Designing a minibinder against an SMI1/KNR4 family protein

The target, an SMI1/KNR4 family protein from Cyanophyceae: MKWNWNTPAWETPIGLADGVELFCLPGSIVPEEGWPDTFWRHVSERHLLLGVEAQRVIRLFRELEPGESARCHFPPWGLAFYEWDTLLFAATLCYECNNAYIYTAQGKELRAFDPAGPNAARLRDVLKQHLPL

The starting binder, 89 residues long: VSDEEFKKKVKKFLLESGKKKGKAAKELIEFVEKSGDEKSQAEMLLKLAKKSGSKSVIKIAEEMLKNPEMFRRYGGIVVAVIARELAEQ

The predicted pose of the binder on its target:
Amino acid sequence: MKWNWNTPAWETPIGLADGVELFCLPGSIVPEEGWPDTFWRHVSERHLLLGVEAQRVIRLFRELEPGESARCHFPPWGLAFYEWDTLLFAATLCYECNNAYIYTAQGKELRAFDPAGPNAARLRDVLKQHLPL
Amino acid sequence: VSDEEFKKKVKKFLLESGKKKGKAAKELIEFVEKSGDEKSQAEMLLKLAKKSGSKSVIKIAEEMLKNPEMFRRYGGIVVAVIARELAEQ
């Protein structure tokens, strides 16, 4: 059996996703204790995407351009990826901090991305289209 | 089943499910499946969506009533999202 230490926690599960929930967060540090139950209590607005719209968000998230993370994380937005009744993982996105935190049952993982990248910009536009502020 | 009896059953299932982390969606799916055929299941899902108050989920549930393929493909996602929205209330 081979262990692949280079595979991000989101990469294999996102291939199974067929639905995405977009959501607003308060733009402050989100506590990692009690995920996912504690996490959901901070969500203010939600928008569920299915079908083609969900697949576009999945692709944009998968293809976020690499970047260099700042030391902050003040996410105004998040994503939750579903396969049927299963929450595969969630992510909180901070365009000002150039990072996303990925939340799974195993814990939290940082993913740096370039907020000026074309896929990052398109994902930001989708979030702005469906969510107030 | 009357709307009042329906809401009471849903609240009871959610309260019992809320005592067990991470299982509310599965138990809610089982409750929906016991309502009968796919049309009855989709009608139950729409009633649950209306209780959540999420506009996007309500609209999707309405479309699932018209399109059995959509219900079969996405019903589980919709139930999972509804369970989380209701657990916050």
């Amino acid at each position: 059996m081979k262990w692949n230490w280079n595979t991000p926690a989101w990469e294999t599960p996102i291939g199974l996703a067929d639905g995405v929930e977009l959501f607003c967060l308060p733009g402050s540090i989100v506590p990692e204790e009690g995920w996912p139950d504690t996490f959901w209590r901070h969500v203010s607005e939600r928008h569920l995407l299915l079908g083609v719209e969900a697949q576009r968000v999945i692709r944009l998230f998968r293809e976020l351009e690499p970047g260099e993370s700042a030391r902050c994380h003040f996410p105004p937005w998040g994503l939750a990826f579903y396969e049927w009744d299963t929450l595969l993982f969630a992510a909180t996105l901070c365009y000002e901090c150039n990072n996303a935190y990925i939340y799974t049952a195993q814990g939290k993982e940082l993913r740096a991305f370039d907020p000026a990248g074309p896929n990052a910009a398109r994902l930001r536009d989708v979030l702005k289209q469906h969510l107030p502020l | 089943v009357s709307d009042e009896e329906f809401k009471k059953k849903v609240k009871k299932f959610l309260l019992e499910s809320g005592k067990k982390k991470g299982k509310a969606a599965k138990e809610l799916i089982e409750f929906v499946e016991k309502s009968g055929d796919e049309k009855s299941q989709a009608e139950m899902l729409l009633k649950l969506a209306k209780k959540s108050g999420s506009k996007s989920v309500i609209k999707i549930a309405e479309e699932m009533l018209k399109n059995p393929e959509m219900f079969r493909r996405y019903g589980g996602i919709v139930v999972a999202v509804i369970a989380r929205e209701l657990a916050e209330q």

The target site centres on strands carrying L48 and Y82, with H47 and the charged D18, E21 and R46. Loops supply L50, G51, W84 and D85, and a helix supplies W40. The binder meets this surface mainly through helix 5, helped by helix 4. All structures and outcomes here come from structure prediction, with no binding measured.

The first mutant is S56N, in helix 4, where the serine rests on target H47 and hydrogen-bonds to the L48 backbone. It ranks higher and is carried forward. The asparagine keeps both interactions and also packs against L48, while binder V57 leaves that residue. The larger amide may fit this strand more snugly.

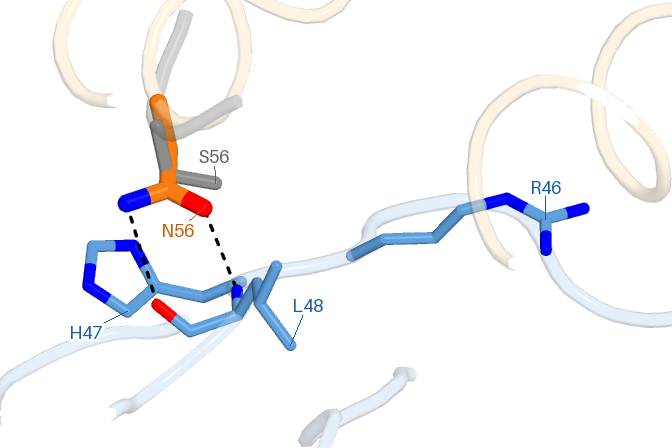
S56N beside target R46, H47 and L48, with the old side chain gray, the new one orange and target residues blue. Only one of the repeated predictions is pictured each time, with dashes for its possible hydrogen bonds; the description keeps to bonds found in a majority of the models.

I60N replaces a helix 4 isoleucine lying against target L48 and L50. Predicted affinity falls relative to the best design so far. The asparagine reaches only L50, and a polar amide is probably a poor partner for these leucines.

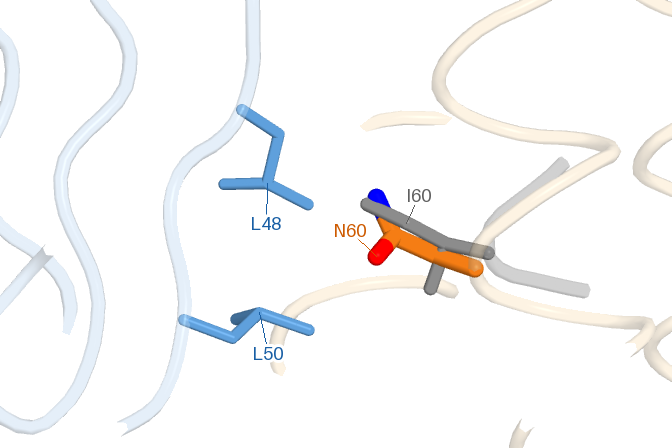
I60N with target L48 and L50.

N56L/V81A/E85F changes the asparagine on target H47 and L48, the valine on target E21, L48 and Y82, and a glutamate near the like-charged E21. The mutant ranks far lower and cannot be placed reliably. A lost hydrogen bond at 56 or reduced packing at 81 could contribute, but the effects are not separable.

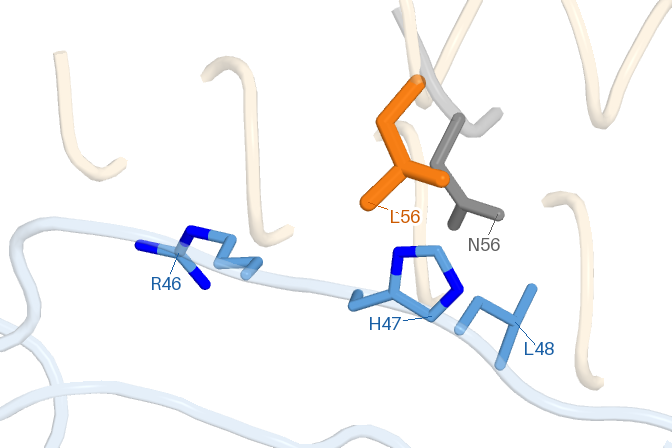
N56L laid onto the earlier pose, with target R46, H47 and L48.

K9Y removes a helix 1 lysine that forms a salt bridge with target D85. The ranking holds steady. The tyrosine packs against D85 instead, suggesting that the charge pair is dispensable.

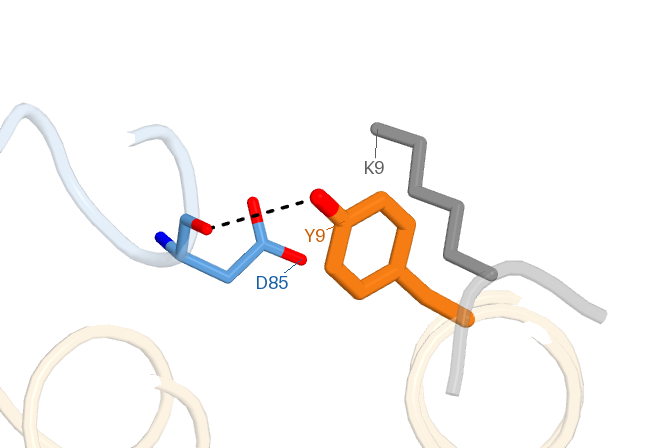
K9Y with target D85.

V1I enlarges the binder's first residue, which touches target W84. Predicted affinity stays about the same. The isoleucine touches the same ring, and its extra carbon seems to add little.

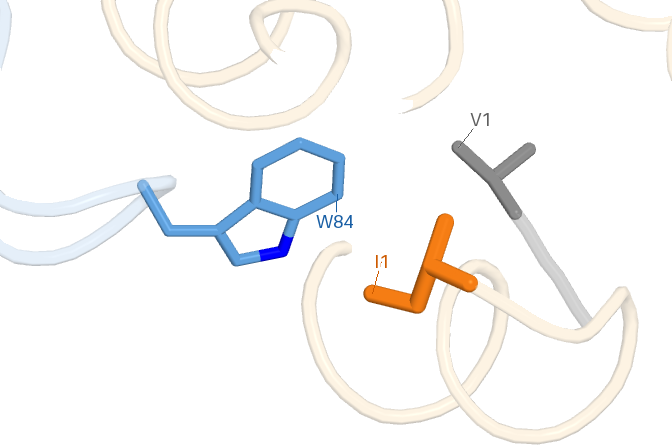
V1I with target W84.

R84Q alters a helix 5 arginine that pairs with target E21, lies on W40, hydrogen-bonds to Y82 and sits near the positive R46. It ranks about level. The glutamine keeps the W40 and Y82 contacts and adds a hydrogen bond to W40. That bond and the relief of repulsion may offset the lost salt bridges, to E21 and from binder E88 to R46.

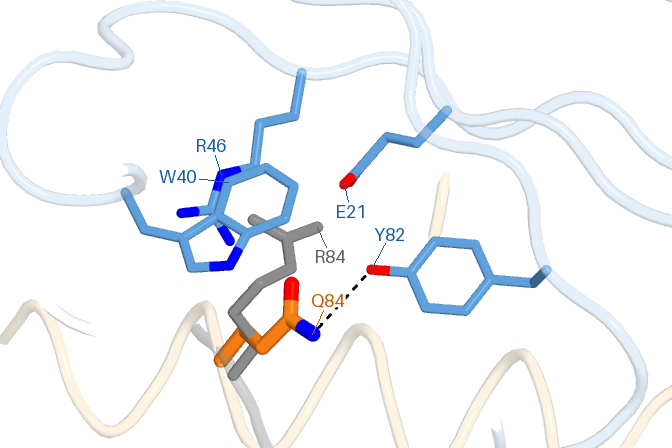
R84Q with target E21, W40, R46 and Y82.

In S17D/N56Y/R72V, the old serine has no stable target contact, the asparagine holds target H47 and L48, and the arginine grazes W84. Predicted affinity falls. The tyrosine reaches target E21 and R46 but gives up the L48 backbone bond, and binder I60, A80 and V81 lose some packing. Position 56 is a plausible cause, though it is not isolated.

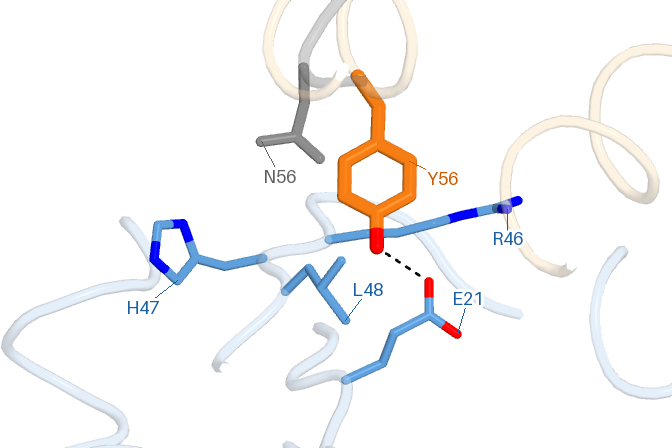
N56Y with target E21, R46, H47 and L48.

R72K/Y74P/E88D lies entirely in helix 5. R72 skims target W84, Y74 covers target L50 and hydrogen-bonds to the G51 backbone, and E88 touches target W40 and pairs with R46. This mutant ranks far lower, with no dependable binding geometry. Proline is a likely culprit, since it lacks the ring and hydroxyl and tends to disrupt helices, but the other mutations may contribute.

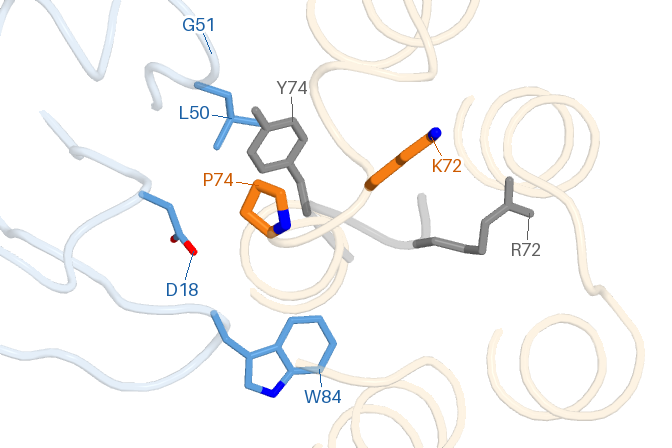
Y74P and R72K with target D18, L50, G51 and W84.

F13M changes a helix 1 residue with no lasting target contact. The rank is essentially unchanged. The methionine also stays off the target, and binder E88 loses its packing against target W40 at no evident cost.

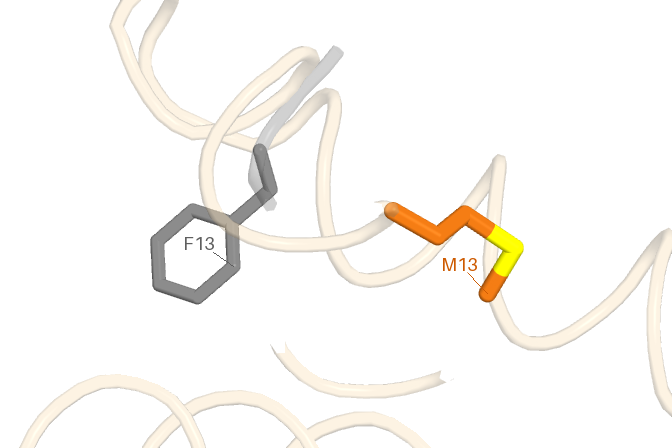
F13M, with no target residue close enough to draw.

F13A/R73I/G76K changes that same phenylalanine, along with R73, which brushes target W84, and G76, which brushes W84 and D85. Predicted affinity falls sharply, and the binder's placement becomes uncertain. Lysine may crowd the target loop, or alanine may leave a hollow within the binder.

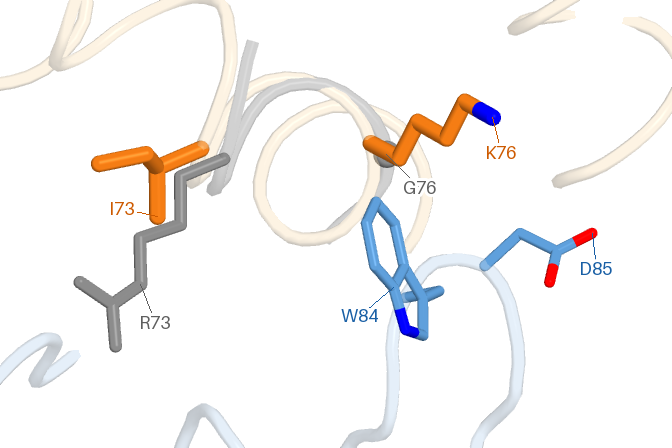
G76K and R73I with target W84 and D85.

F6L/K9Y/N56F replaces the phenylalanine and lysine that meet target D85, plus the asparagine on target H47 and L48. It ranks far lower and yields no trustworthy complex. K9Y alone is neutral, which points toward F6L, N56F or the combination. Phenylalanine cannot make the side-chain hydrogen bond at 56.

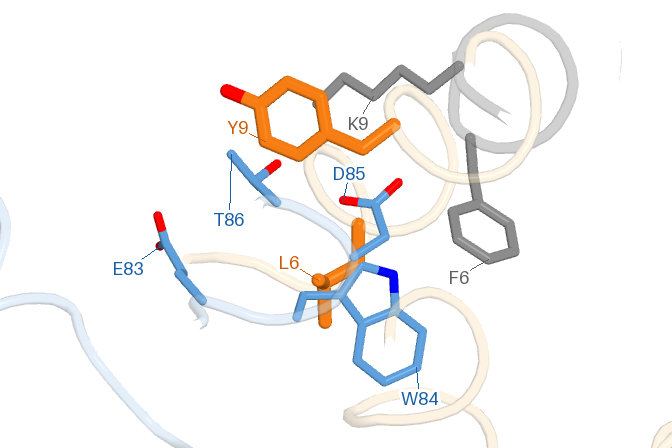
K9Y and F6L laid onto the earlier pose, with target E83, W84, D85 and T86.

V81Q changes only the helix 5 valine nestled against target E21, L48 and Y82. Predicted affinity falls steeply, leaving no reliable pose to inspect. Glutamine is probably too long and polar for a spot that a compact hydrophobic residue fills.

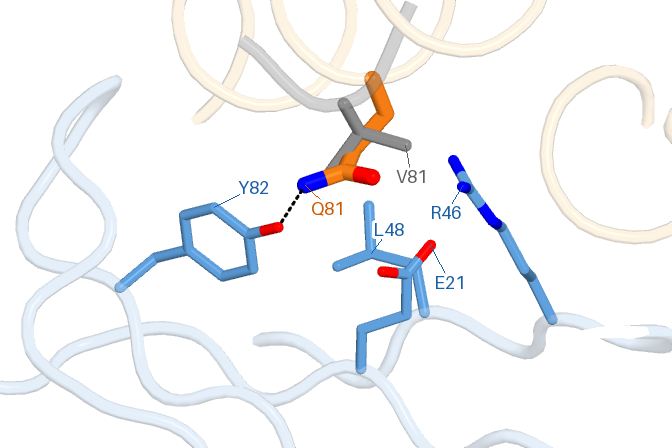
V81Q with target E21, R46, L48 and Y82.

N56H/Y74R/R84W alters the contacts with target H47 and L48, with L50 and G51, and with E21, W40 and Y82, respectively. The result ranks far lower, and its docking is unresolved. Putting a charge beside L50 may hurt, but no single mutation can be blamed.

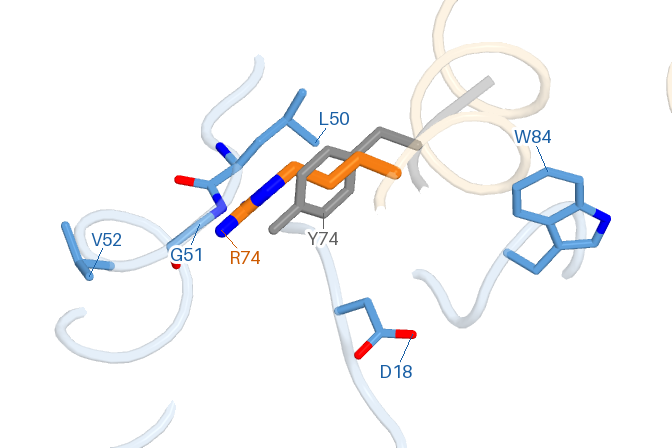
Y74R laid onto the earlier pose, with target D18, L50, G51, V52 and W84.

N56D turns the amide on target H47 and L48 into an acid of similar size. It ranks lower. The aspartate keeps the H47 contact and backbone bond but no longer packs against L48, and binder A80 leaves target Y82. The hydrogen bond alone seems insufficient, and a neutral group may suit this position better.

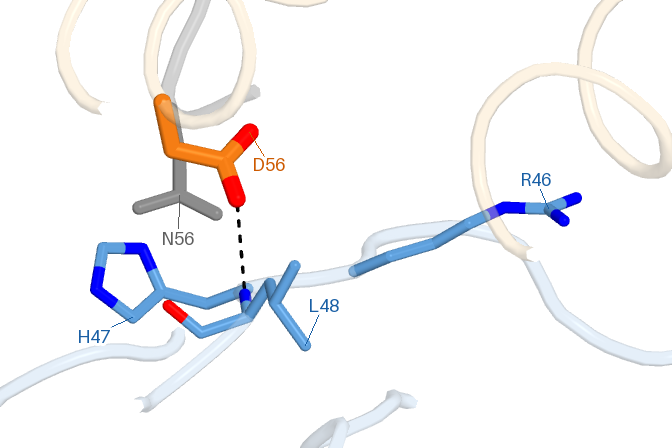
N56D with target R46, H47 and L48.

G75L adds a side chain to a helix 5 glycine that scarcely reaches target W84. Predicted affinity rises greatly, and S56N/G75L becomes the best design so far. The leucine lies against W84, probably burying hydrophobic ring surface that glycine cannot cover. Binder I77 exchanges its packing against target D18 and W84 for G19, and binder V81 loses touch with Y82.

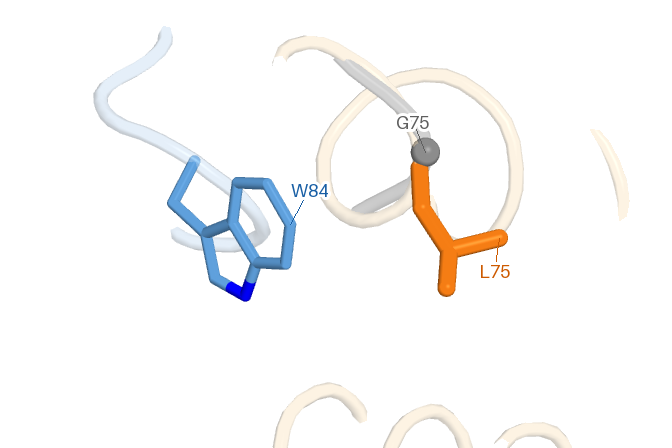
G75L with target W84.

E85N removes the binder's negative charge near target E21. The ranking hardly moves. The asparagine hydrogen-bonds to target R46 and binder V81 regains target Y82, with no net benefit, so the repulsion is probably minor.

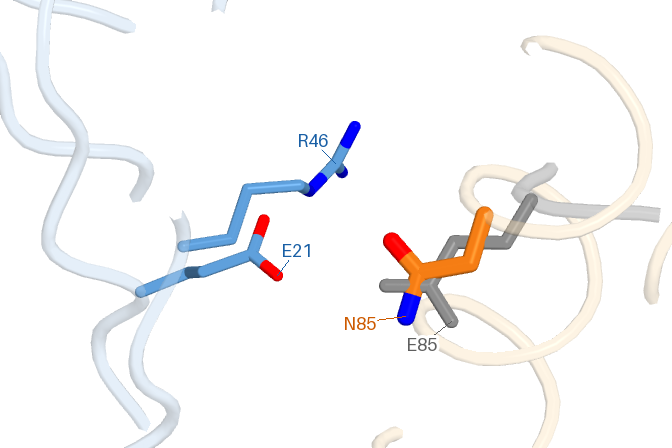
E85N with target E21 and R46.

I77M changes a helix 5 residue that sits on target G19, L48, L50 and Y82 and shares a backbone hydrogen bond with W84. Predicted affinity is about unchanged, and the mutant is not kept. The methionine preserves that bond and trades L50 for D18, while binder R73 gains a salt bridge to D18. The gains and loss may cancel.

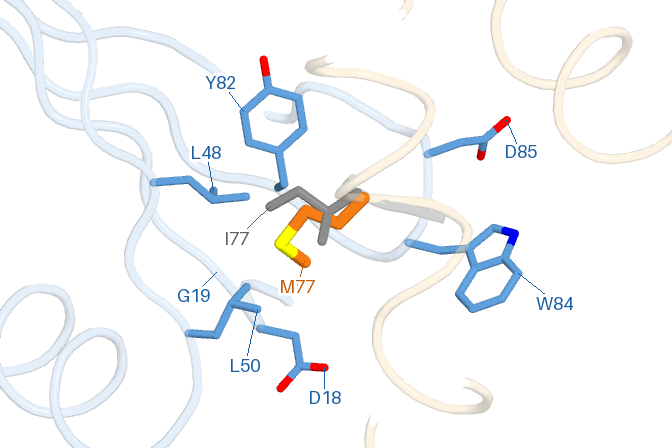
I77M with target D18, G19, L48, L50, Y82 and W84.

K9R/F13I/I77M combines that mutation with changes to two helix 1 residues, neither now in steady contact with the target. It ranks higher, and all three are carried forward. M77 and R73 behave as with I77M alone, while R9 and I13 stay off the target. Binder K26 gains a salt bridge to target D85, V81 regains Y82, and N56 stops packing against L48. Since I77M alone is neutral, the helix 1 mutations may help indirectly, perhaps by adjusting how the helices sit together.

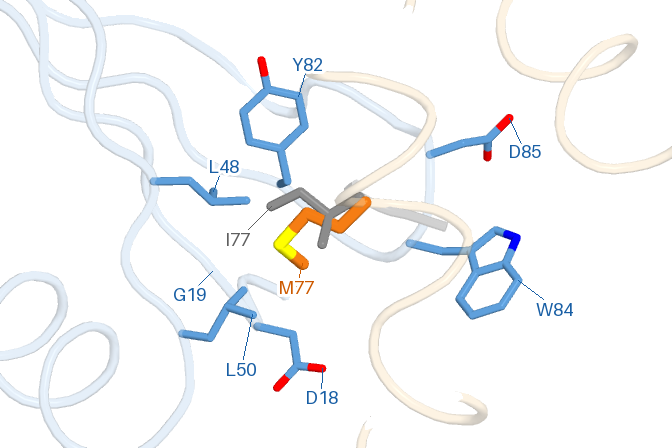
I77M within the triple mutant, with target D18, G19, L48, L50, Y82 and W84.

N56S/R72K/M77F changes the asparagine on target H47 and the L48 backbone, the arginine grazing W84, and the methionine on D18, G19, L48 and Y82. Predicted affinity falls a long way. The serine keeps its backbone bond, and the lysine has no steady contact. The phenylalanine touches target L48, L50, Y82, W84 and D85 but loses the backbone bond to W84. Binder L75 also leaves W84, and K26 and I29 leave D85. The rigid ring may push the binder off this loop, although M77F is not tested alone.

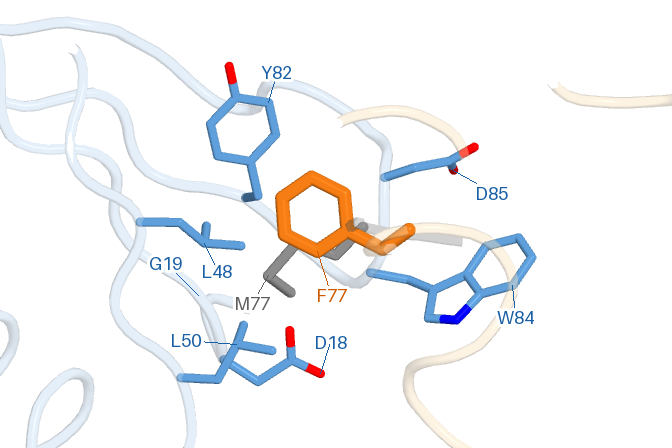
M77F with target D18, G19, L48, L50, Y82, W84 and D85.

The best design overall is K9R/F13I/S56N/G75L/I77M, which ranks far higher than the start and has a confidently predicted interface: VSDEEFKKRVKKILLESGKKKGKAAKELIEFVEKSGDEKSQAEMLLKLAKKSGSKNVIKIAEEMLKNPEMFRRYLGMVVAVIARELAEQ

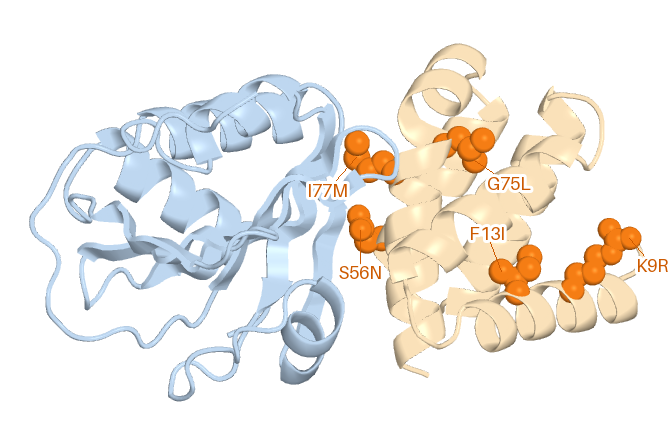
The final complex, with the target pale blue, the binder pale orange and side chains that differ from the start as orange spheres.

The predictions favor a hydrophobic binder face over target L48, L50, Y82 and W84. Leucine at 75, against W84, gives the largest predicted gain. Alongside it belong a nonpolar I60, a compact V81, and methionine or isoleucine at 77 with its backbone bond to W84 intact. Y74 covers L50 and bonds to the G51 backbone, though it is never varied alone. At 56, the neutral asparagine bonded to the L48 backbone is preferred to serine or aspartate.

Around this core, binder K26, R73 and E85 pair with target D85, D18 and R46, respectively, while the single mutations tried at 1, 9, 13, 84 and 85 make little difference. The predictions argue against polar amides at 60 and 81 and an acid at 56. Less certainly, because they appear only in combined mutants, bulky residues at 56, proline or arginine at 74, lysine at 76 and phenylalanine at 77 are also disfavored.